# Mutating a minibinder against a CheX-like protein

The target is the chemotaxis phosphatase CheX-like domain-containing protein from Negativicutes.

Target sequence: MDASFVNPFIAAISSVLPQLGFKTVERTKVFPKDQYIEALGVTINVGLANQVTGNVVFNMTVEAARGLSSTIMMGAAVNQLDSMAQSALCEMANMVAANAANALNNEGMAIQLAPPALSQSTSQFKVCNGSCIVFEMLADNQPFQIGIGVN

Starting binder: MEKLKEEIKELIKELEEDNPPKKGSPLMDYFRELLKKMEKIKNPKDLLIFLRILAIDVITHELDGSKVKKEAEEFLKEVKKLLAQ

Predicted structure:
């Protein structure tokens, strides 16, 4: 998988998150991984289909998930990841993936997205059958990872 | 509040009809689940926050210049005004 596939997802984060209320969005680290990432407490997976198969996985601690969802919900206090907070995070993940998929479609690569799936786990999460790329991000000081892998 | 709910439902219906690959797709199942969540929200401020998010989600799934995108942008502007009160 080359930069032309992953760059639209990173551009999508910088485009979408400000619309959701984030004032700063930074990429802090990029590194390759095998097929697994270490789940940090909350993962949101968006499956990829059609011309490629694979996954885009948002990975964060429970504390970061509370902070991110609070911002999306316009500063509402998030003491627990209830249904509303989980929905806000899933919609963020879907908006980022959809924005990237539209950009890839405009470049001639047709990609379909599965509905976002949120899990609360600290087990390993399989991103794809081969290697994946992991970006570490900060959104208003809340850290999260995005793992991108295609089969 | 019921008027806003009806408006976003119509936008999502237009989204489904505007792009043939979207009909019967996982994307439309996703939006239908979001509408179910919307109906369960009782607090008016929480509903407006959810409608804002849902409108942004519709806008994200439309091409630039489409009628549906323009209508969703106008809906989003109205919801933002209500949230500012």
């Amino acid at each position: 998988m080359d930069a032309s596939f992953v760059n639209p997802f990173i551009a999508a984060i910088s485009s979408v998150l400000p619309q959701l209320g984030f004032k700063t969005v930074e990429r802090t680290k990029v590194f390759p991984k095998d097929q697994y990432i270490e789940a940090l407490g909350v993962t949101i997976n968006v499956g990829l289909a059609n011309q490629v198969t694979g996954n885009v996985v948002f990975n964060m601690t429970v504390e970061a998930a509370r902070g991110l969802s609070s911002t999306i919900m316009m500063g509402a206090a998030v003491n627990q990841l209830d249904s509303m907070a989980q929905s806000a995070l899933c919609e963020m993940a879907n908006m980022v993936a959809a924005n990237a998929a539209n950009a890839l479609n405009n470049e001639g690569m047709a990609i379909q997205l599965a509905p976002p799936a949120l899990s609360q786990s600290t087990s390993q999460f399989k991103v794809c059958n081969g290697s994946c790329i992991v970006f570490e991000m900060l959104a208003d000081n809340q850290p999260f990872q995005i793992g991108i892998g295609v089969n | 509040m019921e008027k806003l709910k009806e408006e976003i439902k119509e936008l999502i219906k237009e989204l489904e009809e505007d792009n043939p690959p979207k009909k019967g797709s996982p994307l439309m199942d996703y939006f239908r689940e979001l509408l179910k969540k919307m109906e369960k929200i009782k607090n008016p401020k929480d509903l407006l926050i959810f409608l804002r998010i849902l409108a942004i989600d519709v806008i994200t799934h439309e091409l630039d210049g489409s009628k549906v995108k323009k209508e969703a942008e106008e809906f989003l502007k109205e919801v933002k005004k209500l949230l500012a009160q």

All structures and binding outcomes here are computed predictions, with no measurements behind them.

## Round 1: p.Lys37Gly and p.Arg52Val

Is it true that a binder with p.Lys37Gly and p.Arg52Val binds more poorly than the starting design?

Result: Yes, predicted binding is far poorer. In the starting binder, Lys37 hydrogen-bonds to target Ser87, while Arg52 bonds to the backbone of target Gln19, Leu20 and Ile72. Neither new side chain can form such bonds, which may explain why the variant has no reliable placement.

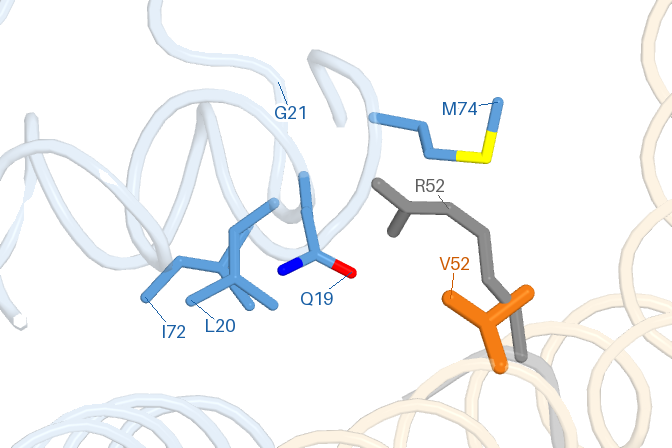
Mutation p.Arg52Val is overlaid on the earlier pose, with the old side chain gray, the new one orange, and target Gln19, Leu20, Ile72 and Met74 blue. Throughout, dashed lines are the polar contacts of just the one model drawn; a bond that most other predictions lack is treated as absent in the text.

## Round 2: p.Ile49Met and p.Leu83Phe

Do p.Ile49Met and p.Leu83Phe strengthen or weaken the complex?

Result: They greatly weaken it in the prediction. Binder Ile49 and Leu83 originally rest against target Met73 and Met74, respectively. Both replacements are hydrophobic, yet no dependable pose emerges, suggesting that shape matters at one or both positions.

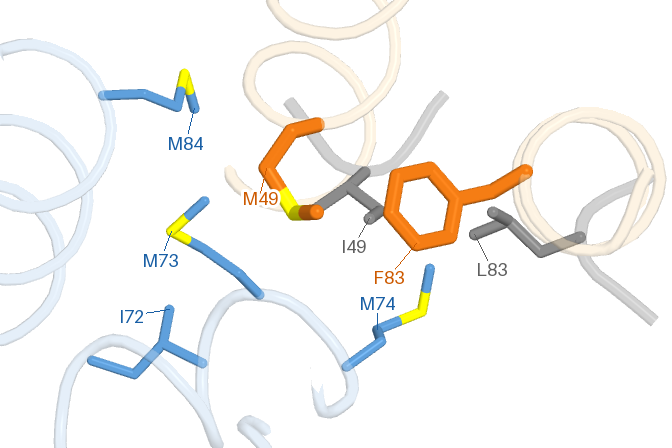
Mutations p.Ile49Met and p.Leu83Phe appear with target Met73, Met74 and Met84.

## Round 3: p.Pro21Ala

Is the p.Pro21Ala variant a weaker or stronger partner for the target?

Result: Much stronger, by prediction, and the mutation is kept. In this binder loop, proline makes no lasting target contact, and alanine only grazes target Gln112. Binder His61 also gains packing against target Asn94. These small changes hardly explain the gain; removing proline's ring may let the loop settle better.

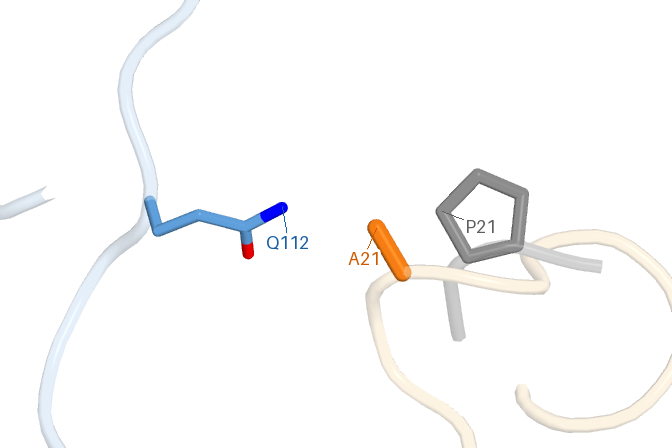
Mutation p.Pro21Ala appears with target Gln112.

## Round 4: p.Asp57Ser

Suppose p.Asp57Ser is introduced. What happens to binding?

Result: Computed binding improves greatly, so serine joins Ala21 in the best design so far. Asp57, in the binder's third helix, hydrogen-bonds to target Asn94 but puts a negative charge beside target Glu91. Serine bonds to that glutamate instead and still touches target Met95. Relief of repulsion probably helps, and binder Ile53 and Ile56 gain packing against target Ala88 and Leu20, respectively.

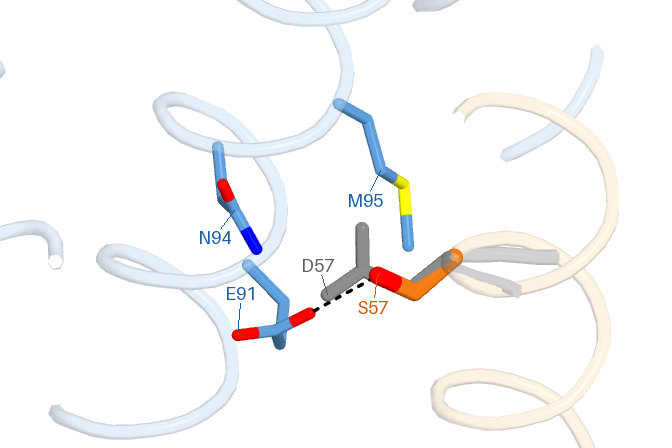
Mutation p.Asp57Ser appears with target Glu91, Asn94 and Met95.

## Round 5: p.Ile49Glu

Would p.Ile49Glu hurt how this binder sticks?

Result: Yes, it is predicted to hurt badly. Binder Ile49 lies against target Met73 and Met84, whereas glutamate meets target Met74 instead. Binder Arg52 also loses its bond to the backbone of target Leu20. A charge probably suits this methionine-rich patch poorly.

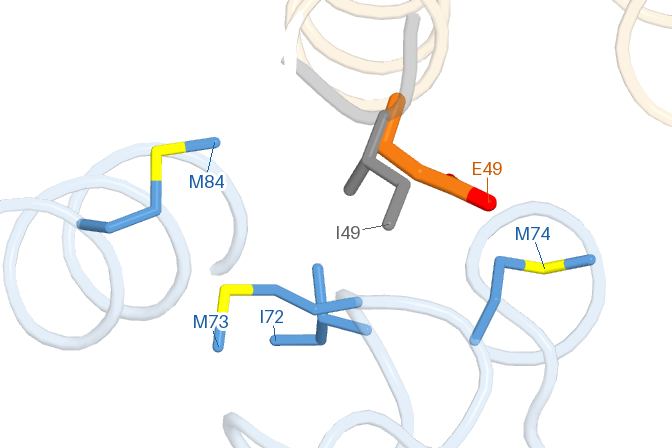
Mutation p.Ile49Glu appears with target Met73, Met74 and Met84.

## Round 6: p.Val58Ile

Is it true that the p.Val58Ile variant binds more poorly than the best design so far?

Result: No, predicted binding is comparable, and valine stays. Neither side chain steadily contacts the target from this third-helix position. Binder Glu62 gains a backbone hydrogen bond to target Asn102, without evident benefit.

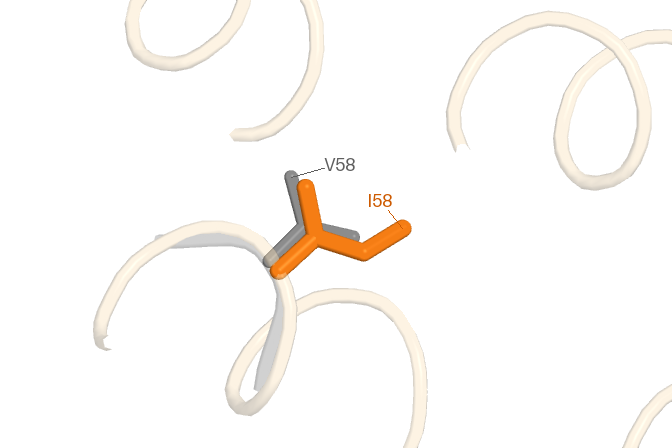
Mutation p.Val58Ile is shown with no target residue near enough to draw.

## Round 7: p.Ile49Asp

Does p.Ile49Asp strengthen or weaken the complex?

Result: It sharply weakens the modelled complex. Isoleucine's contacts with target Met73 and Met84 give way to an uncertain pose. As with glutamate, the likely cost is placing a carboxylate against a nonpolar surface.

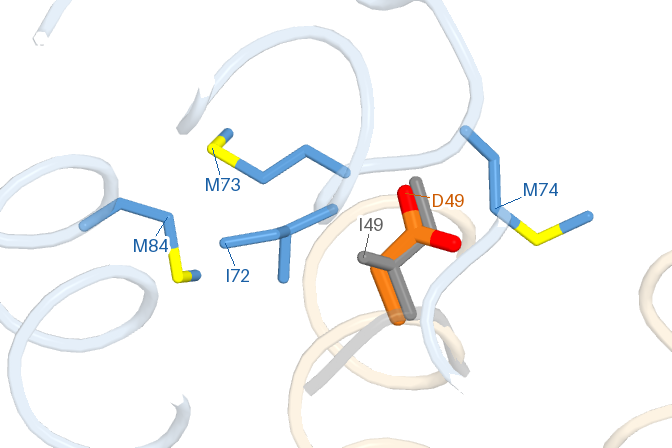
Mutation p.Ile49Asp appears with target Met73, Met74 and Met84.

## Round 8: p.Phe31His and p.Glu62Tyr

Do p.Phe31His and p.Glu62Tyr make the binder a weaker or stronger partner?

Result: Weaker, the prediction suggests. Binder Phe31 brushes target Glu91 and Asn94, and binder Glu62 brushes target Asn102; neither replacement holds a steady contact. Nearby hydrogen bonds shift, with binder His61 losing its bond to target Asn94. Either mutation could be responsible.

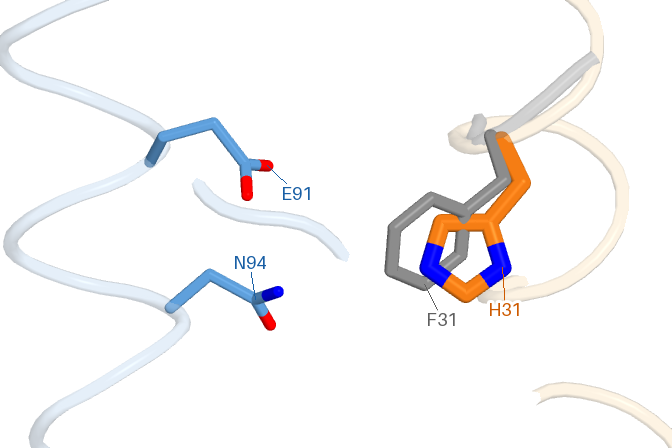
Mutation p.Phe31His appears with target Glu91 and Asn94.

## Round 9: p.Phe50Tyr

Suppose the binder carries p.Phe50Tyr. What happens to binding?

Result: It is expected to weaken. Both rings sit against target Met84 from the third helix, so the contacts do not explain the loss. The added hydroxyl may be costly to bury.

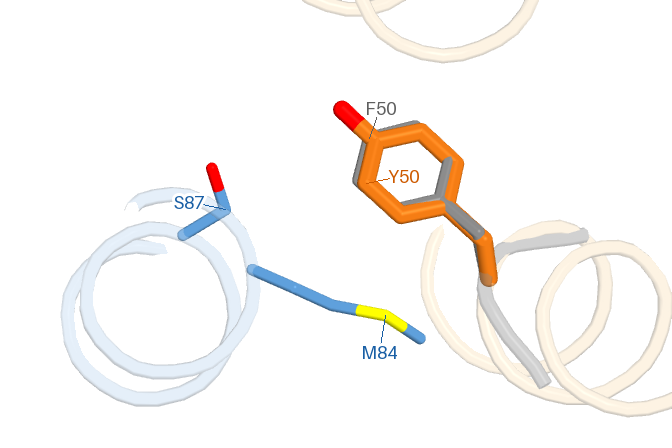
Mutation p.Phe50Tyr appears with target Met84 and Ser87.

## Round 10: p.Phe31Val and p.Thr60Tyr

Would p.Phe31Val and p.Thr60Tyr hurt the binder's grip?

Result: Yes, predicted binding falls steeply. At binder position 60, tyrosine keeps threonine's contacts with target Met95 and Asn102, and also reaches target Ser15, Val16, Gln19 and Asn99. Meanwhile, binder Val31 lacks phenylalanine's light contacts, and binder Tyr30 loses packing against target Glu91. Added contacts do not ensure improvement, though neither mutation can be singled out.

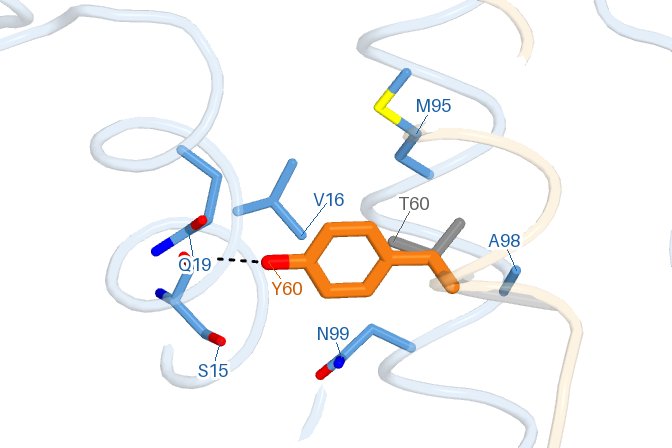
Mutation p.Thr60Tyr appears with target Ser15, Val16, Gln19, Met95 and Asn99.

## Round 11: p.Arg52Met and p.Ser57Trp

Is it true that p.Arg52Met and p.Ser57Trp make binding poorer?

Result: Yes, far poorer by prediction. The variant finds no convincing pose. Methionine cannot reproduce arginine's hydrogen bonds to the target backbone, and tryptophan may crowd the space where serine meets target Glu91 and Met95. Either or both could matter.

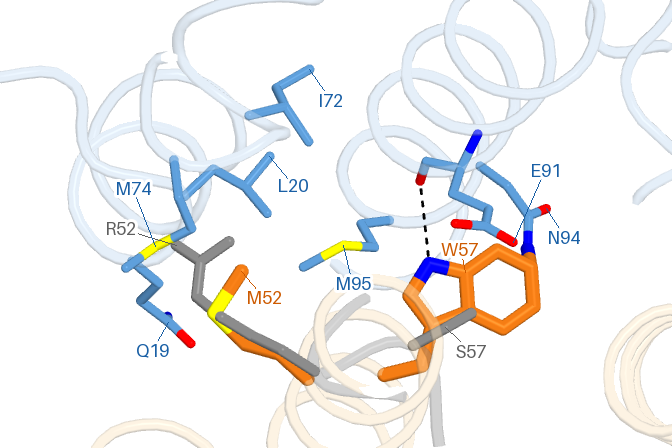
Mutations p.Arg52Met and p.Ser57Trp appear with target Gln19, Leu20, Ile72, Glu91 and Met95.

## Round 12: p.Tyr30Val and p.Thr60Met

Do p.Tyr30Val and p.Thr60Met strengthen or weaken the complex?

Result: They are computed to weaken it greatly. Tyr30, in the binder's second helix, hydrogen-bonds to target Glu91 and lies against target Pro115 and Pro116; binder Thr60 touches target Met95. The variant cannot be placed reliably. Losing the ring is a plausible cause, but methionine may contribute.

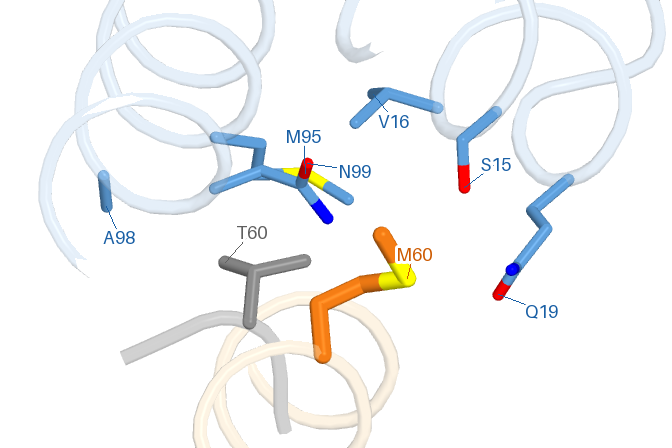
Mutation p.Thr60Met appears with target Gln19, Met95 and Asn99.

## Round 13: p.Tyr30Arg

Is the p.Tyr30Arg variant a weaker or stronger partner?

Result: Far weaker, according to the prediction. Arginine could in principle pair with target Glu91, yet no trustworthy pose results. A flexible, charged chain probably cannot replace tyrosine's flat ring against the target's two prolines.

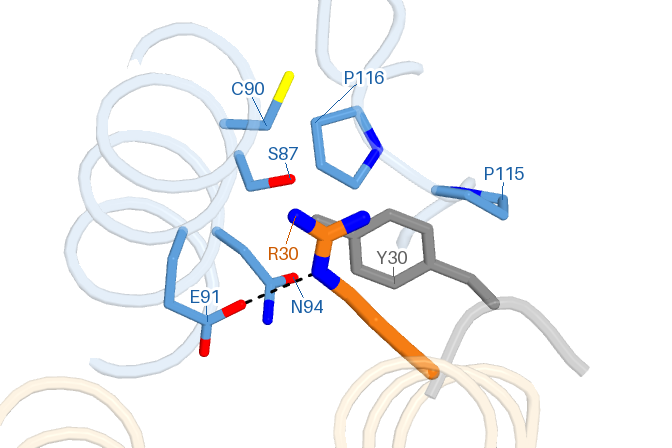
Mutation p.Tyr30Arg appears with target Glu91, Pro115 and Pro116.

## Round 14: p.Tyr30Gln

Suppose p.Tyr30Gln is introduced. How does binding respond?

Result: Modelled binding drops sharply. The pose is again uncertain. Glutamine can donate a hydrogen bond, as tyrosine does to target Glu91, so that ability alone seems insufficient without the aromatic surface.

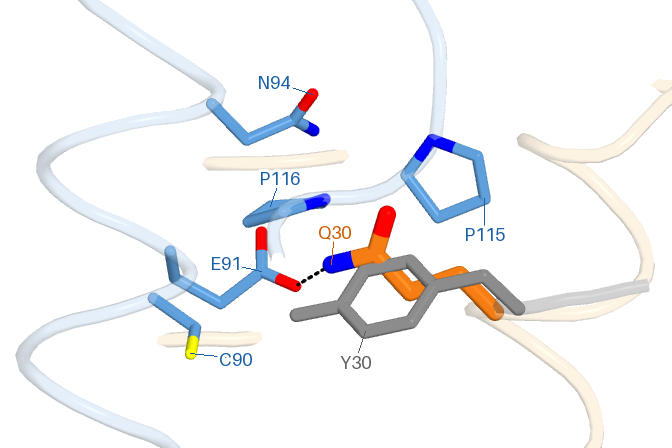
Mutation p.Tyr30Gln appears with target Glu91, Pro115 and Pro116.

## Round 15: p.His61Glu

Would p.His61Glu hurt how this binder sticks?

Result: Yes, a large loss is predicted. Binder His61, ending the third helix, hydrogen-bonds to target Asn94 and rests on target Ala98. Glutamate keeps the bond but not the packing, and binder Ser57 loses contact with target Met95. The ring's fit appears to matter.

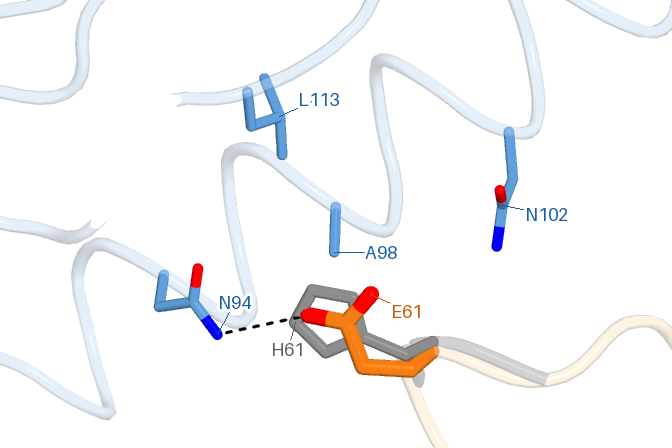
Mutation p.His61Glu appears with target Asn94 and Ala98.

## Round 16: p.Thr60Asn and p.Glu62Ala

Is it true that p.Thr60Asn and p.Glu62Ala make binding poorer?

Result: No, predicted binding is stronger, and both mutations are kept. Binder Asn60 retains threonine's contacts and adds hydrogen bonds to target Gln19 and Asn99, whose amides suit its own. Binder Ala62 makes a backbone hydrogen bond to target Asn102, which glutamate only skims. Binder Ala21 and Asp64 also gain bonds to target Gln112 and Asn106, respectively. The credit belongs to the pair.

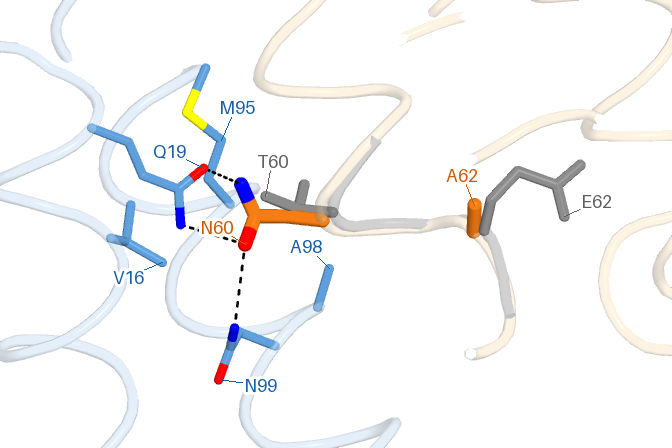
Mutations p.Thr60Asn and p.Glu62Ala appear with target Gln19, Met95 and Asn99.

## The best design overall

The best design carries p.Pro21Ala, p.Asp57Ser, p.Thr60Asn and p.Glu62Ala. Its interface is modelled with confidence, and its predicted binding is far better than the starting design's.

Final binder: MEKLKEEIKELIKELEEDNPAKKGSPLMDYFRELLKKMEKIKNPKDLLIFLRILAISVINHALDGSKVKKEAEEFLKEVKKLLAQ

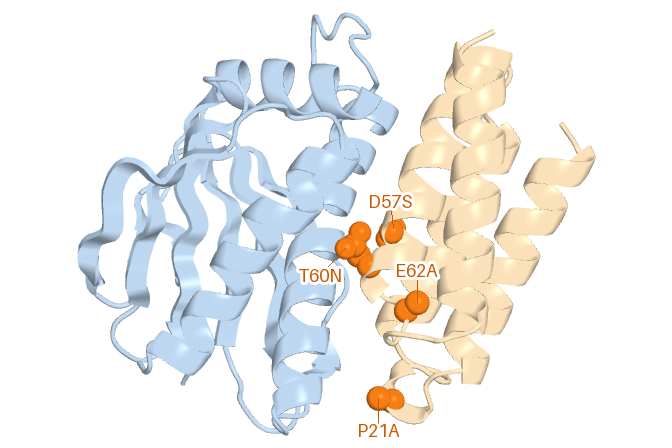
The final complex shows the target in pale blue, the binder in pale orange, and the mutated side chains as orange spheres.

## What does this target want from a binder?

The predictions favor a hydrophobic face on the binder's third helix: Ile49 and Phe50 against the target's methionine patch, with Ile53 and Ile56 extending the packing. They also favor rings at binder Tyr30, against target Pro115 and Pro116, and binder His61, against target Ala98.

For polar contacts, they favor a small, neutral donor at binder position 57, facing target Glu91. Binder Arg52 bonding to the target backbone, and binder Asn60 together with Ala62, also look useful, though the evidence comes from paired mutations. In the binder loop at 21, alanine is preferred to proline.

The predictions argue against acidic side chains at binder positions 49, 57 and 61, a hydroxyl on the ring at 50, and giving up the aromatic ring at 30.